Designing a minibinder against restriction endonuclease subunit S

The target is restriction endonuclease subunit S from Pseudomonadota, possibly a single domain of it.

Target sequence: MSNPKGWEVKPLGSLVVNKDGKRIPIKASDRADMAGEYPYYGASGVIDYVNDFIFEGRHLLIGEDGANLLARSTPIAFIADGRYWVNNHAHVLGEKNGLSLDYLAFSINMRGLESFVSGSAQPKLNQENLNKIPIQVPPLILVDKFSAILNECQEYMGKMIISEPEFLFGSLSQKAFSGQLVARKSPCV

Starting binder: MTEEELDREIAEFFEEFAEDVEEVVRRVRRAGRVEFSEEDRAELERAGWNFGVQVYKAVINYPR

Predicted complex (target, then binder):
Amino acid sequence: MSNPKGWEVKPLGSLVVNKDGKRIPIKASDRADMAGEYPYYGASGVIDYVNDFIFEGRHLLIGEDGANLLARSTPIAFIADGRYWVNNHAHVLGEKNGLSLDYLAFSINMRGLESFVSGSAQPKLNQENLNKIPIQVPPLILVDKFSAILNECQEYMGKMIISEPEFLFGSLSQKAFSGQLVARKSPCV
Amino acid sequence: MTEEELDREIAEFFEEFAEDVEEVVRRVRRAGRVEFSEEDRAELERAGWNFGVQVYKAVINYPR
Repeated sequence: MSNPKGWEVKPLGSLVVNKDGKRIPIKASDRADMAGEYPYYGASGVIDYVNDFIFEGRHLLIGEDGANLLARSTPIAFIADGRYWVNNHAHVLGEKNGLSLDYLAFSINMRGLESFVSGSAQPKLNQENLNKIPIQVPPLILVDKFSAILNECQEYMGKMIISEPEFLFGSLSQKAFSGQLVARKSPCV
Repeated sequence: MTEEELDREIAEFFEEFAEDVEEVVRRVRRAGRVEFSEEDRAELERAGWNFGVQVYKAVINYPR
């Protein structure tokens, strides 16, 4: 049977813990006094570094506004991990009932979102419409298989990079593949 | 499709991914470079993304 419609479809809002209420925007002028080492996330990824954090651990971030929602020049869904700050231009979603955030990131990045995005000059994916995005949900054993395979891929790539001259590997291998498949950006030219 | 058939497909996808990564590494070494260029990094990221997409599709298309 090749029919993918055999899996249950659930709204994204029922599959995650929404943490948007913890987000705090910081003006660029105020960030100058808060420079530091923790990533500060906007709609499409890290846009600055600050000296404090408001999130810790793995969360699925999804762009809330901006041209990238429609242009898709970078992935709109990606994983943040460690300690970091998020402004009000990315939704922050936590894991629920063991459903892999990596799987959800791929589900979002692989589908069109035009019917959930409002506005043309200022595209916006508000929380109400975000929660309605339909997600195919295979049995958790298959979702977990997907996640384990992605982890193996990440480990393999790290090993291949480490075989390069030592002066490169400490920084490059961590940056190039840290969260590559889990905080995934679409391939860009 | 059986679970064994799924595993076999995924192994084939992984072999394709591994070949793509190895080609980038060999090309860098053959050129005598000690750094990955921005194009090399983009190519490695694309290989990982393509593998992830192939596995995702195999999982969501796996028959009930």

All structures and effects described here come from prediction, not measurement.

The first mutant, Tyr56Leu/Lys57Met, comes out far behind the starting binder in the prediction. Binder Tyr56 lies against target Tyr103, Phe106, Met110 and Phe146 and hydrogen-bonds to Ser107. Leucine keeps the hydrophobic contacts but cannot make that bond, and the pose shifts. Position 57 only grazes the target either way, so losing the polar ring seems the likelier cause.

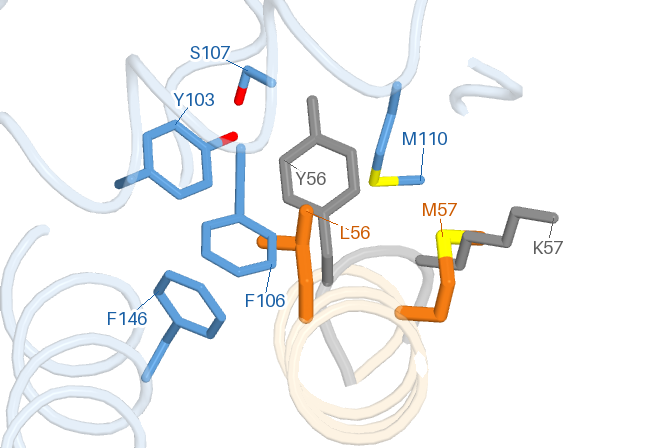
Tyr56Leu/Lys57Met near target Phe106, Ser107 and Met110, with old side chains gray, new ones orange and target residues blue. Only one of the repeated predictions is pictured each time, with dashes for its possible hydrogen bonds; the discussion ignores those that don't recur across predictions.

Glu3Tyr/Ile60Pro is expected to be a much weaker binder, with no reliable placement on the target. Binder Glu3 hardly reaches the target, whereas Ile60 rests on target Tyr103 and makes a backbone hydrogen bond to Trp7. Proline lacks an amide hydrogen and may distort the end of the second helix.

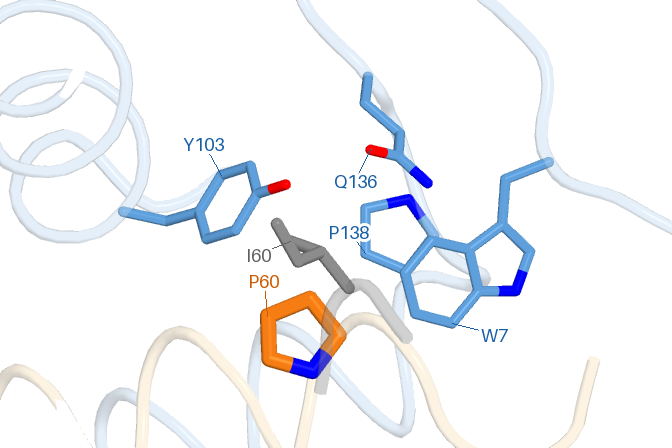
Ile60Pro with target Trp7, Tyr103, Gln136 and Pro138.

Val21Tyr/Val28Thr/Tyr56Trp falls far behind in the prediction. Tryptophan keeps the tyrosine's partners, including the bond to target Ser107, but the binder shifts. Its Tyr21 trades target Met160 for Leu168, Thr28 reaches Ile162, and binder Phe17, Ala18 and Glu22 all lose target Tyr156. The added bulk at 21 or 56 may displace the first helix.

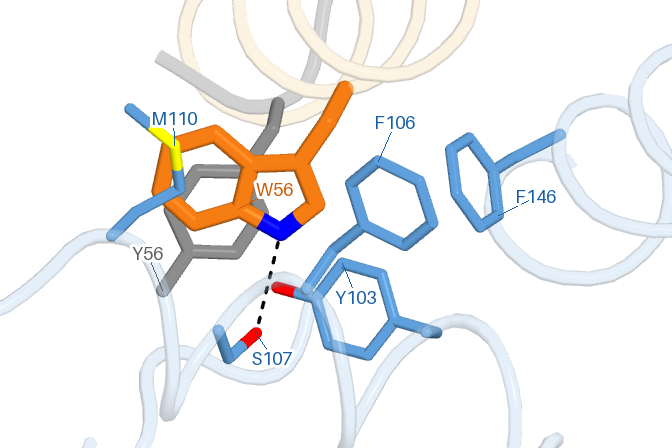
Tyr56Trp among target Tyr103, Phe106, Ser107, Met110 and Phe146.

Trp49Tyr/Tyr56His comes out ahead in the prediction and becomes the reference. Histidine, a smaller polar ring, preserves the packing at 56 and the bond to target Ser107. Binder Tyr49 stays on target Phe106 and exchanges Pro187 for Asn109. As the pose adjusts, binder Arg41, Val53 and Lys57 pick up target Ile161, Phe106 and Met110 respectively, while Ala18 and Glu22 release target Tyr156. Smaller rings may seat the second helix better, though neither replacement is tested alone.

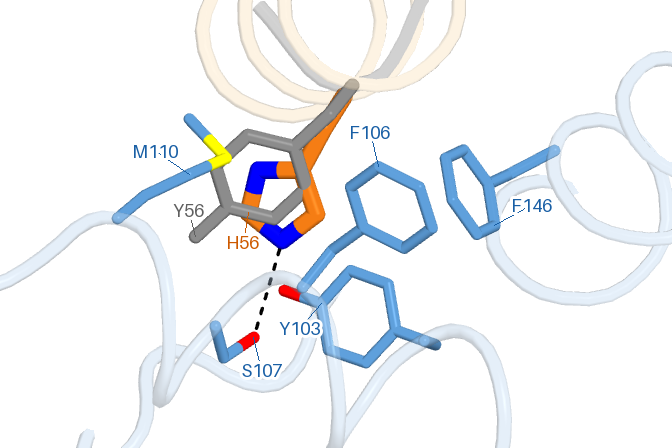
Tyr56His beside target Tyr103, Phe106, Ser107 and Phe146.

With Glu3Asp/Leu6Pro/Glu45Asp, predicted binding is about unchanged, and the reference stays. Binder positions 3 and 6 let go of target Lys145, position 45 remains marginal, and the shifted pose restores the contacts of binder Ala18 and Glu22 with target Tyr156. Tolerance of a proline suggests that the start of the first helix contributes little.

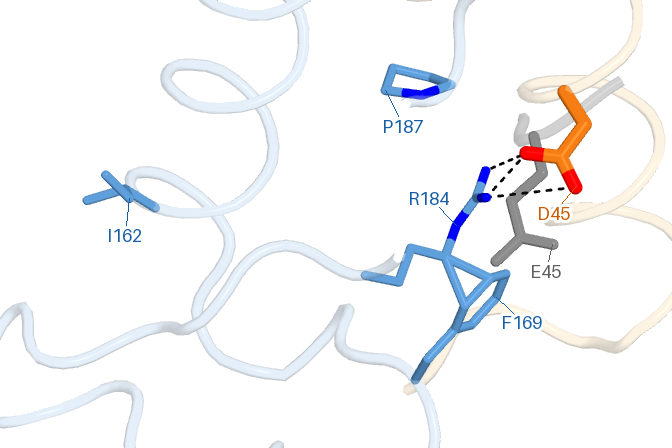
Glu45Asp with target Ile162, Phe169, Arg184 and Pro187.

The prediction puts Met1Trp/Phe17Val/Val53Thr far behind and finds no dependable binding mode. In the reference, binder Met1 has no lasting contact, Phe17 spans target Cys153, Tyr156 and Met157, and Val53 meets Phe106 and Met110. Valine is too short to cover what a phenyl ring does, making position 17 the natural suspect, though a polar threonine at 53 could contribute.

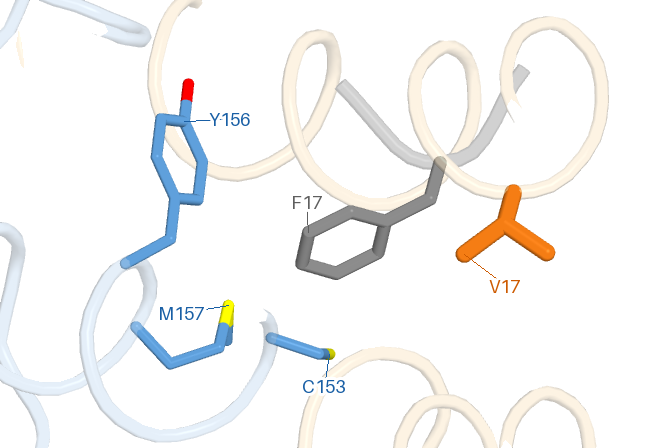
Phe17Val, laid onto the reference pose, by target Cys153, Tyr156 and Met157.

Val21Ile/Leu44Val is level with the reference in the prediction and is not kept. Binder Ile21 holds target Met160 while giving up Tyr156, and Val44 still reaches target Met157. Both sites seem to accept modest changes in aliphatic size, as might be expected against flexible methionines.

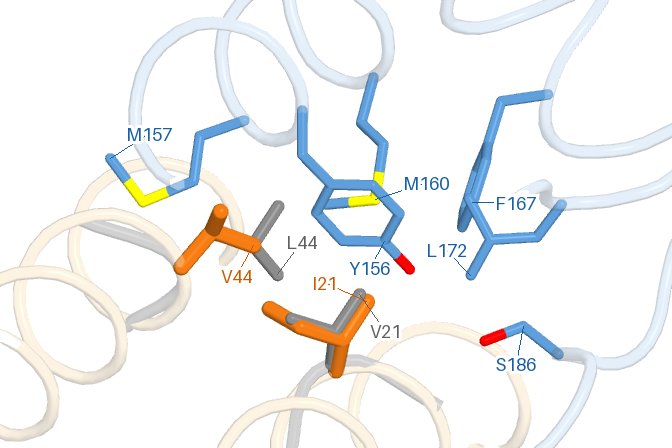
Val21Ile/Leu44Val near target Tyr156, Met157 and Met160, with the old binder laid onto the new pose.

For Val34Ala/Phe51Trp, the expectation is a much weaker binder, without a well-defined complex. Binder Val34 has no persistent target contact in the reference, but Phe51 sits against target Ile149 and Cys153. An indole may be too large there, although trimming Val34 could also loosen the binder's own fold.

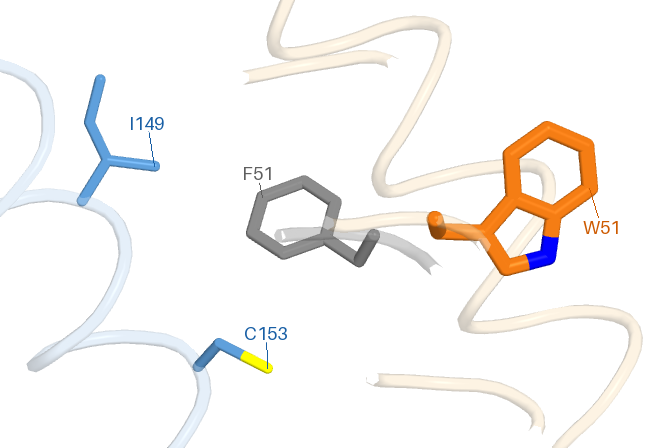
Phe51Trp, overlaid on the reference pose, against target Ile149 and Cys153.

Ala18Ile/Leu44Ile/Val53Gly is expected to be a stronger binder and takes over as the reference. Binder Ile18 reaches target Tyr156, which alanine did not hold, and Ile44 keeps target Met157. Gly53 largely withdraws from target Phe106 and Met110, while binder Tyr49 spreads onto Pro75 and Met110, perhaps using the vacated space. Binder His56 and Lys57 lose Met110, and the backbone bond to target Trp7 passes from binder Ile60 to Val59. The gain cannot be assigned to one replacement.

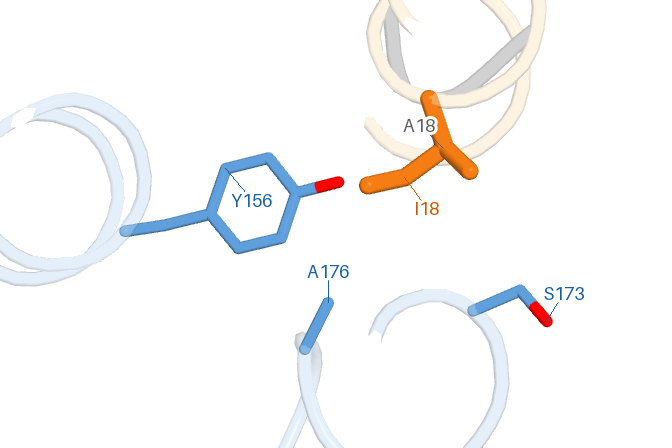
Ala18Ile with target Tyr156, Ser173 and Ala176, the old binder laid onto the new pose.

Ala11Met/Ile60Arg ends up far behind in the prediction, which cannot place it with confidence. Binder Ala11 makes no regular target contact, while Ile60 leans on target Tyr103. A long, charged arginine is probably a poor substitute for that compact hydrophobic side chain, though an effect of methionine cannot be excluded.

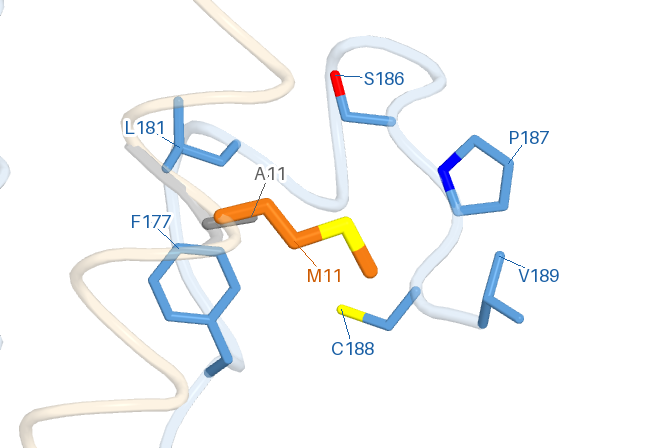
Ala11Met, laid onto the reference pose, with target Phe177, Leu181 and Pro187.

A much weaker binder is also expected from Ile44Val/Tyr49His, whose position on the target is unresolved. Binder Ile44 contacts target Met157, and Tyr49 covers Pro75, Phe106, Asn109 and Met110. Valine at 44 was tolerated earlier, albeit in another background, so suspicion falls on histidine, which may be too small and polar for this mostly nonpolar patch.

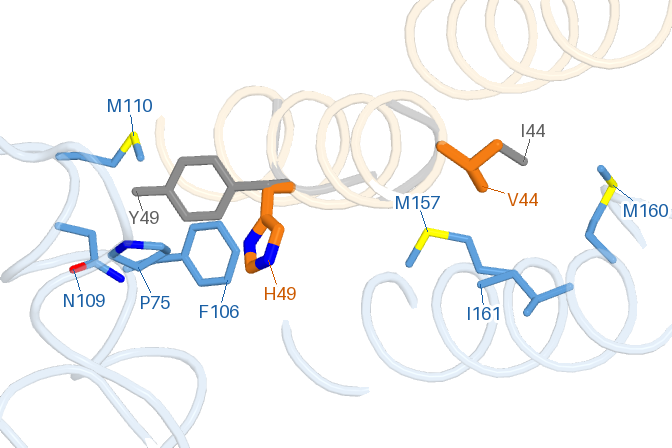
Tyr49His/Ile44Val, overlaid on the reference pose, near target Pro75, Phe106, Met110 and Met157.

Arg8Lys/Ile10Asp/Tyr62His trails far behind in the prediction. Binder position 8 stays out of the interface, while Asp10 still meets target Ile149 and His62 still meets Leu142. Both are more polar than before, and a carboxylate against isoleucine is likely to be especially costly. Farther off, binder Phe36 and Ile44 lose target Ile161 and Met157 respectively.

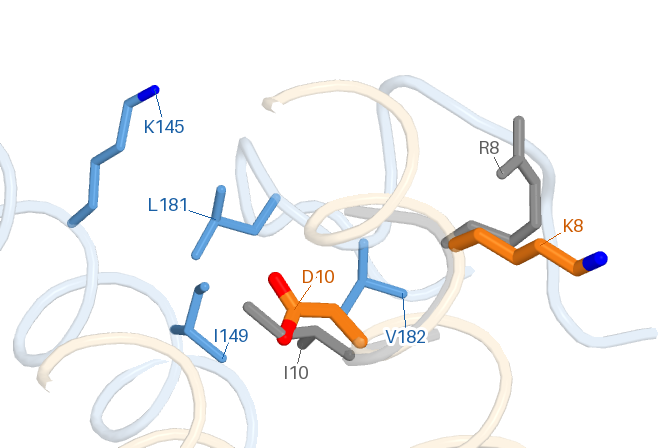
Ile10Asp/Arg8Lys with target Lys145, Ile149, Leu181 and Val182.

Arg41Leu/Arg46Gln/Ile60Val is expected to bind far more weakly and yields no trustworthy pose. In the reference, binder Arg41 lies along target Ile161, Arg46 has no stable partner on the target, and Ile60 touches Tyr103. Valine may fall short of that ring, but the contacts do not readily explain so large a drop, and two positive charges disappear as well.

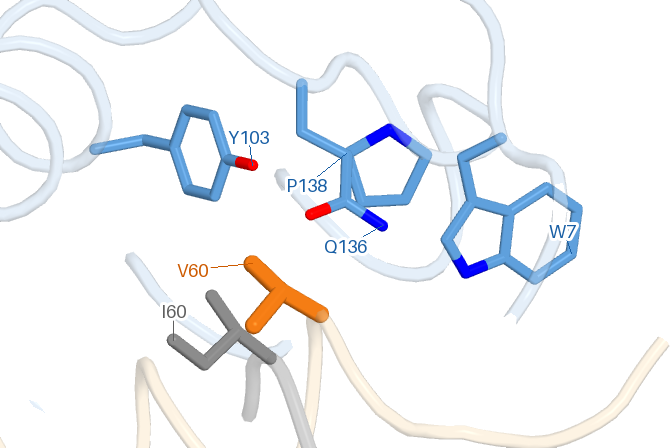
Ile60Val near target Trp7, Tyr103, Gln136 and Pro138.

Ile18Ala/His56Tyr/Pro63Gly makes little difference to the prediction, so the reference stands. Binder Ala18 only brushes target Tyr156, but binder Phe14 now contacts it. Tyr56 retains the bond to target Ser107 and regains Met110, while position 63 remains peripheral. Unless these effects cancel, neither Ile18 nor His56 appears essential to the earlier gains.

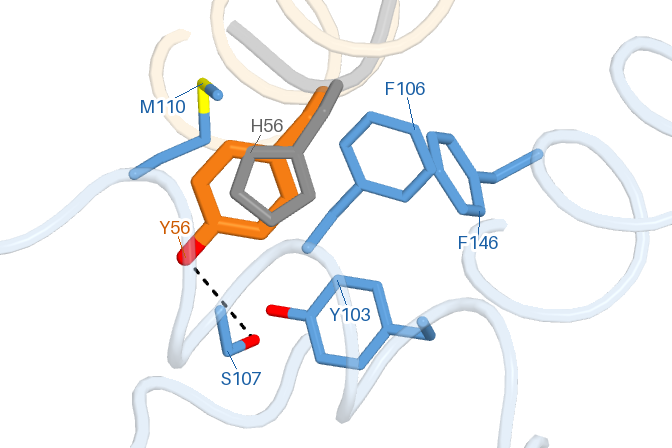
His56Tyr among target Tyr103, Phe106, Ser107, Met110 and Phe146.

Val25Glu/Val55Gln/Tyr62Phe lands far behind in the prediction, with no convincing complex. Binder Val25 normally lies against target Pro165 and Phe169, Val55 against Phe146 and Ile149, and Tyr62 against Leu142. Putting charged or polar groups on the two valines' hydrophobic patches probably costs more than removing the tyrosine hydroxyl.

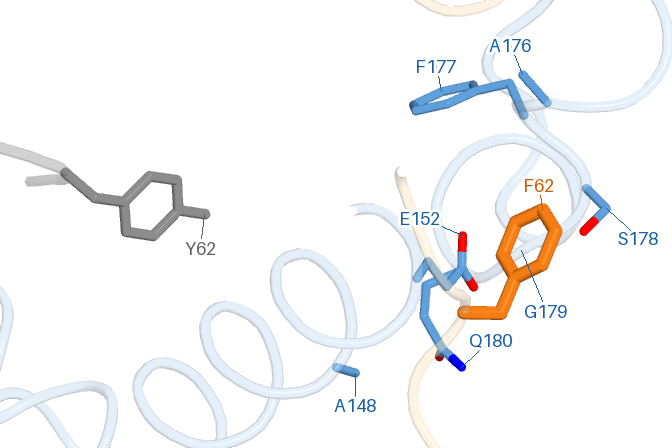
Tyr62Phe, laid onto the reference pose, with target Ala148, Glu152 and Phe177.

The best design is therefore the one carrying Ala18Ile/Leu44Ile/Trp49Tyr/Val53Gly/Tyr56His. It comes out far ahead of the starting binder in the prediction, with a confidently modelled interface.

Final binder: MTEEELDREIAEFFEEFIEDVEEVVRRVRRAGRVEFSEEDRAEIERAGYNFGGQVHKAVINYPR

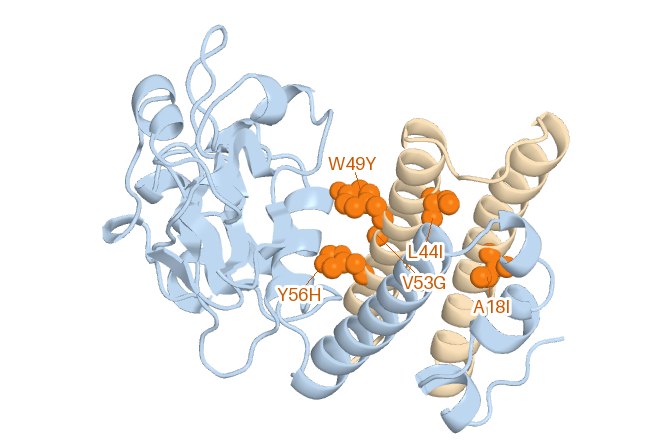
The final complex, with the target pale blue, the binder pale orange and side chains that differ from the start as orange spheres.

The predictions favor a largely hydrophobic binder face laid along the target's helices, although every mutant combines replacements, so individual preferences remain inferences. On the first helix, they favor binder Ile10 against target Ile149, Phe17 across Cys153, Tyr156 and Met157, and aliphatic residues at 21 and 25 against Met160 and Pro165. In the connecting loop, binder Phe36 covers the target around Ile161.

On the second helix, they favor an aliphatic residue at 44 for target Met157, tyrosine at 49 for the Phe106 patch, and Phe51 and Val55 beside target Ile149. Position 53 can shrink to glycine. Position 56 suits histidine or tyrosine, rings that can also hydrogen-bond to target Ser107, and 60 is best left as isoleucine against target Tyr103. The predictions argue against charged or polar groups at binder positions 10, 25 and 55, smaller residues at 17, histidine at 49, leucine at 56, and extra aromatic bulk at 21, 51 or 56.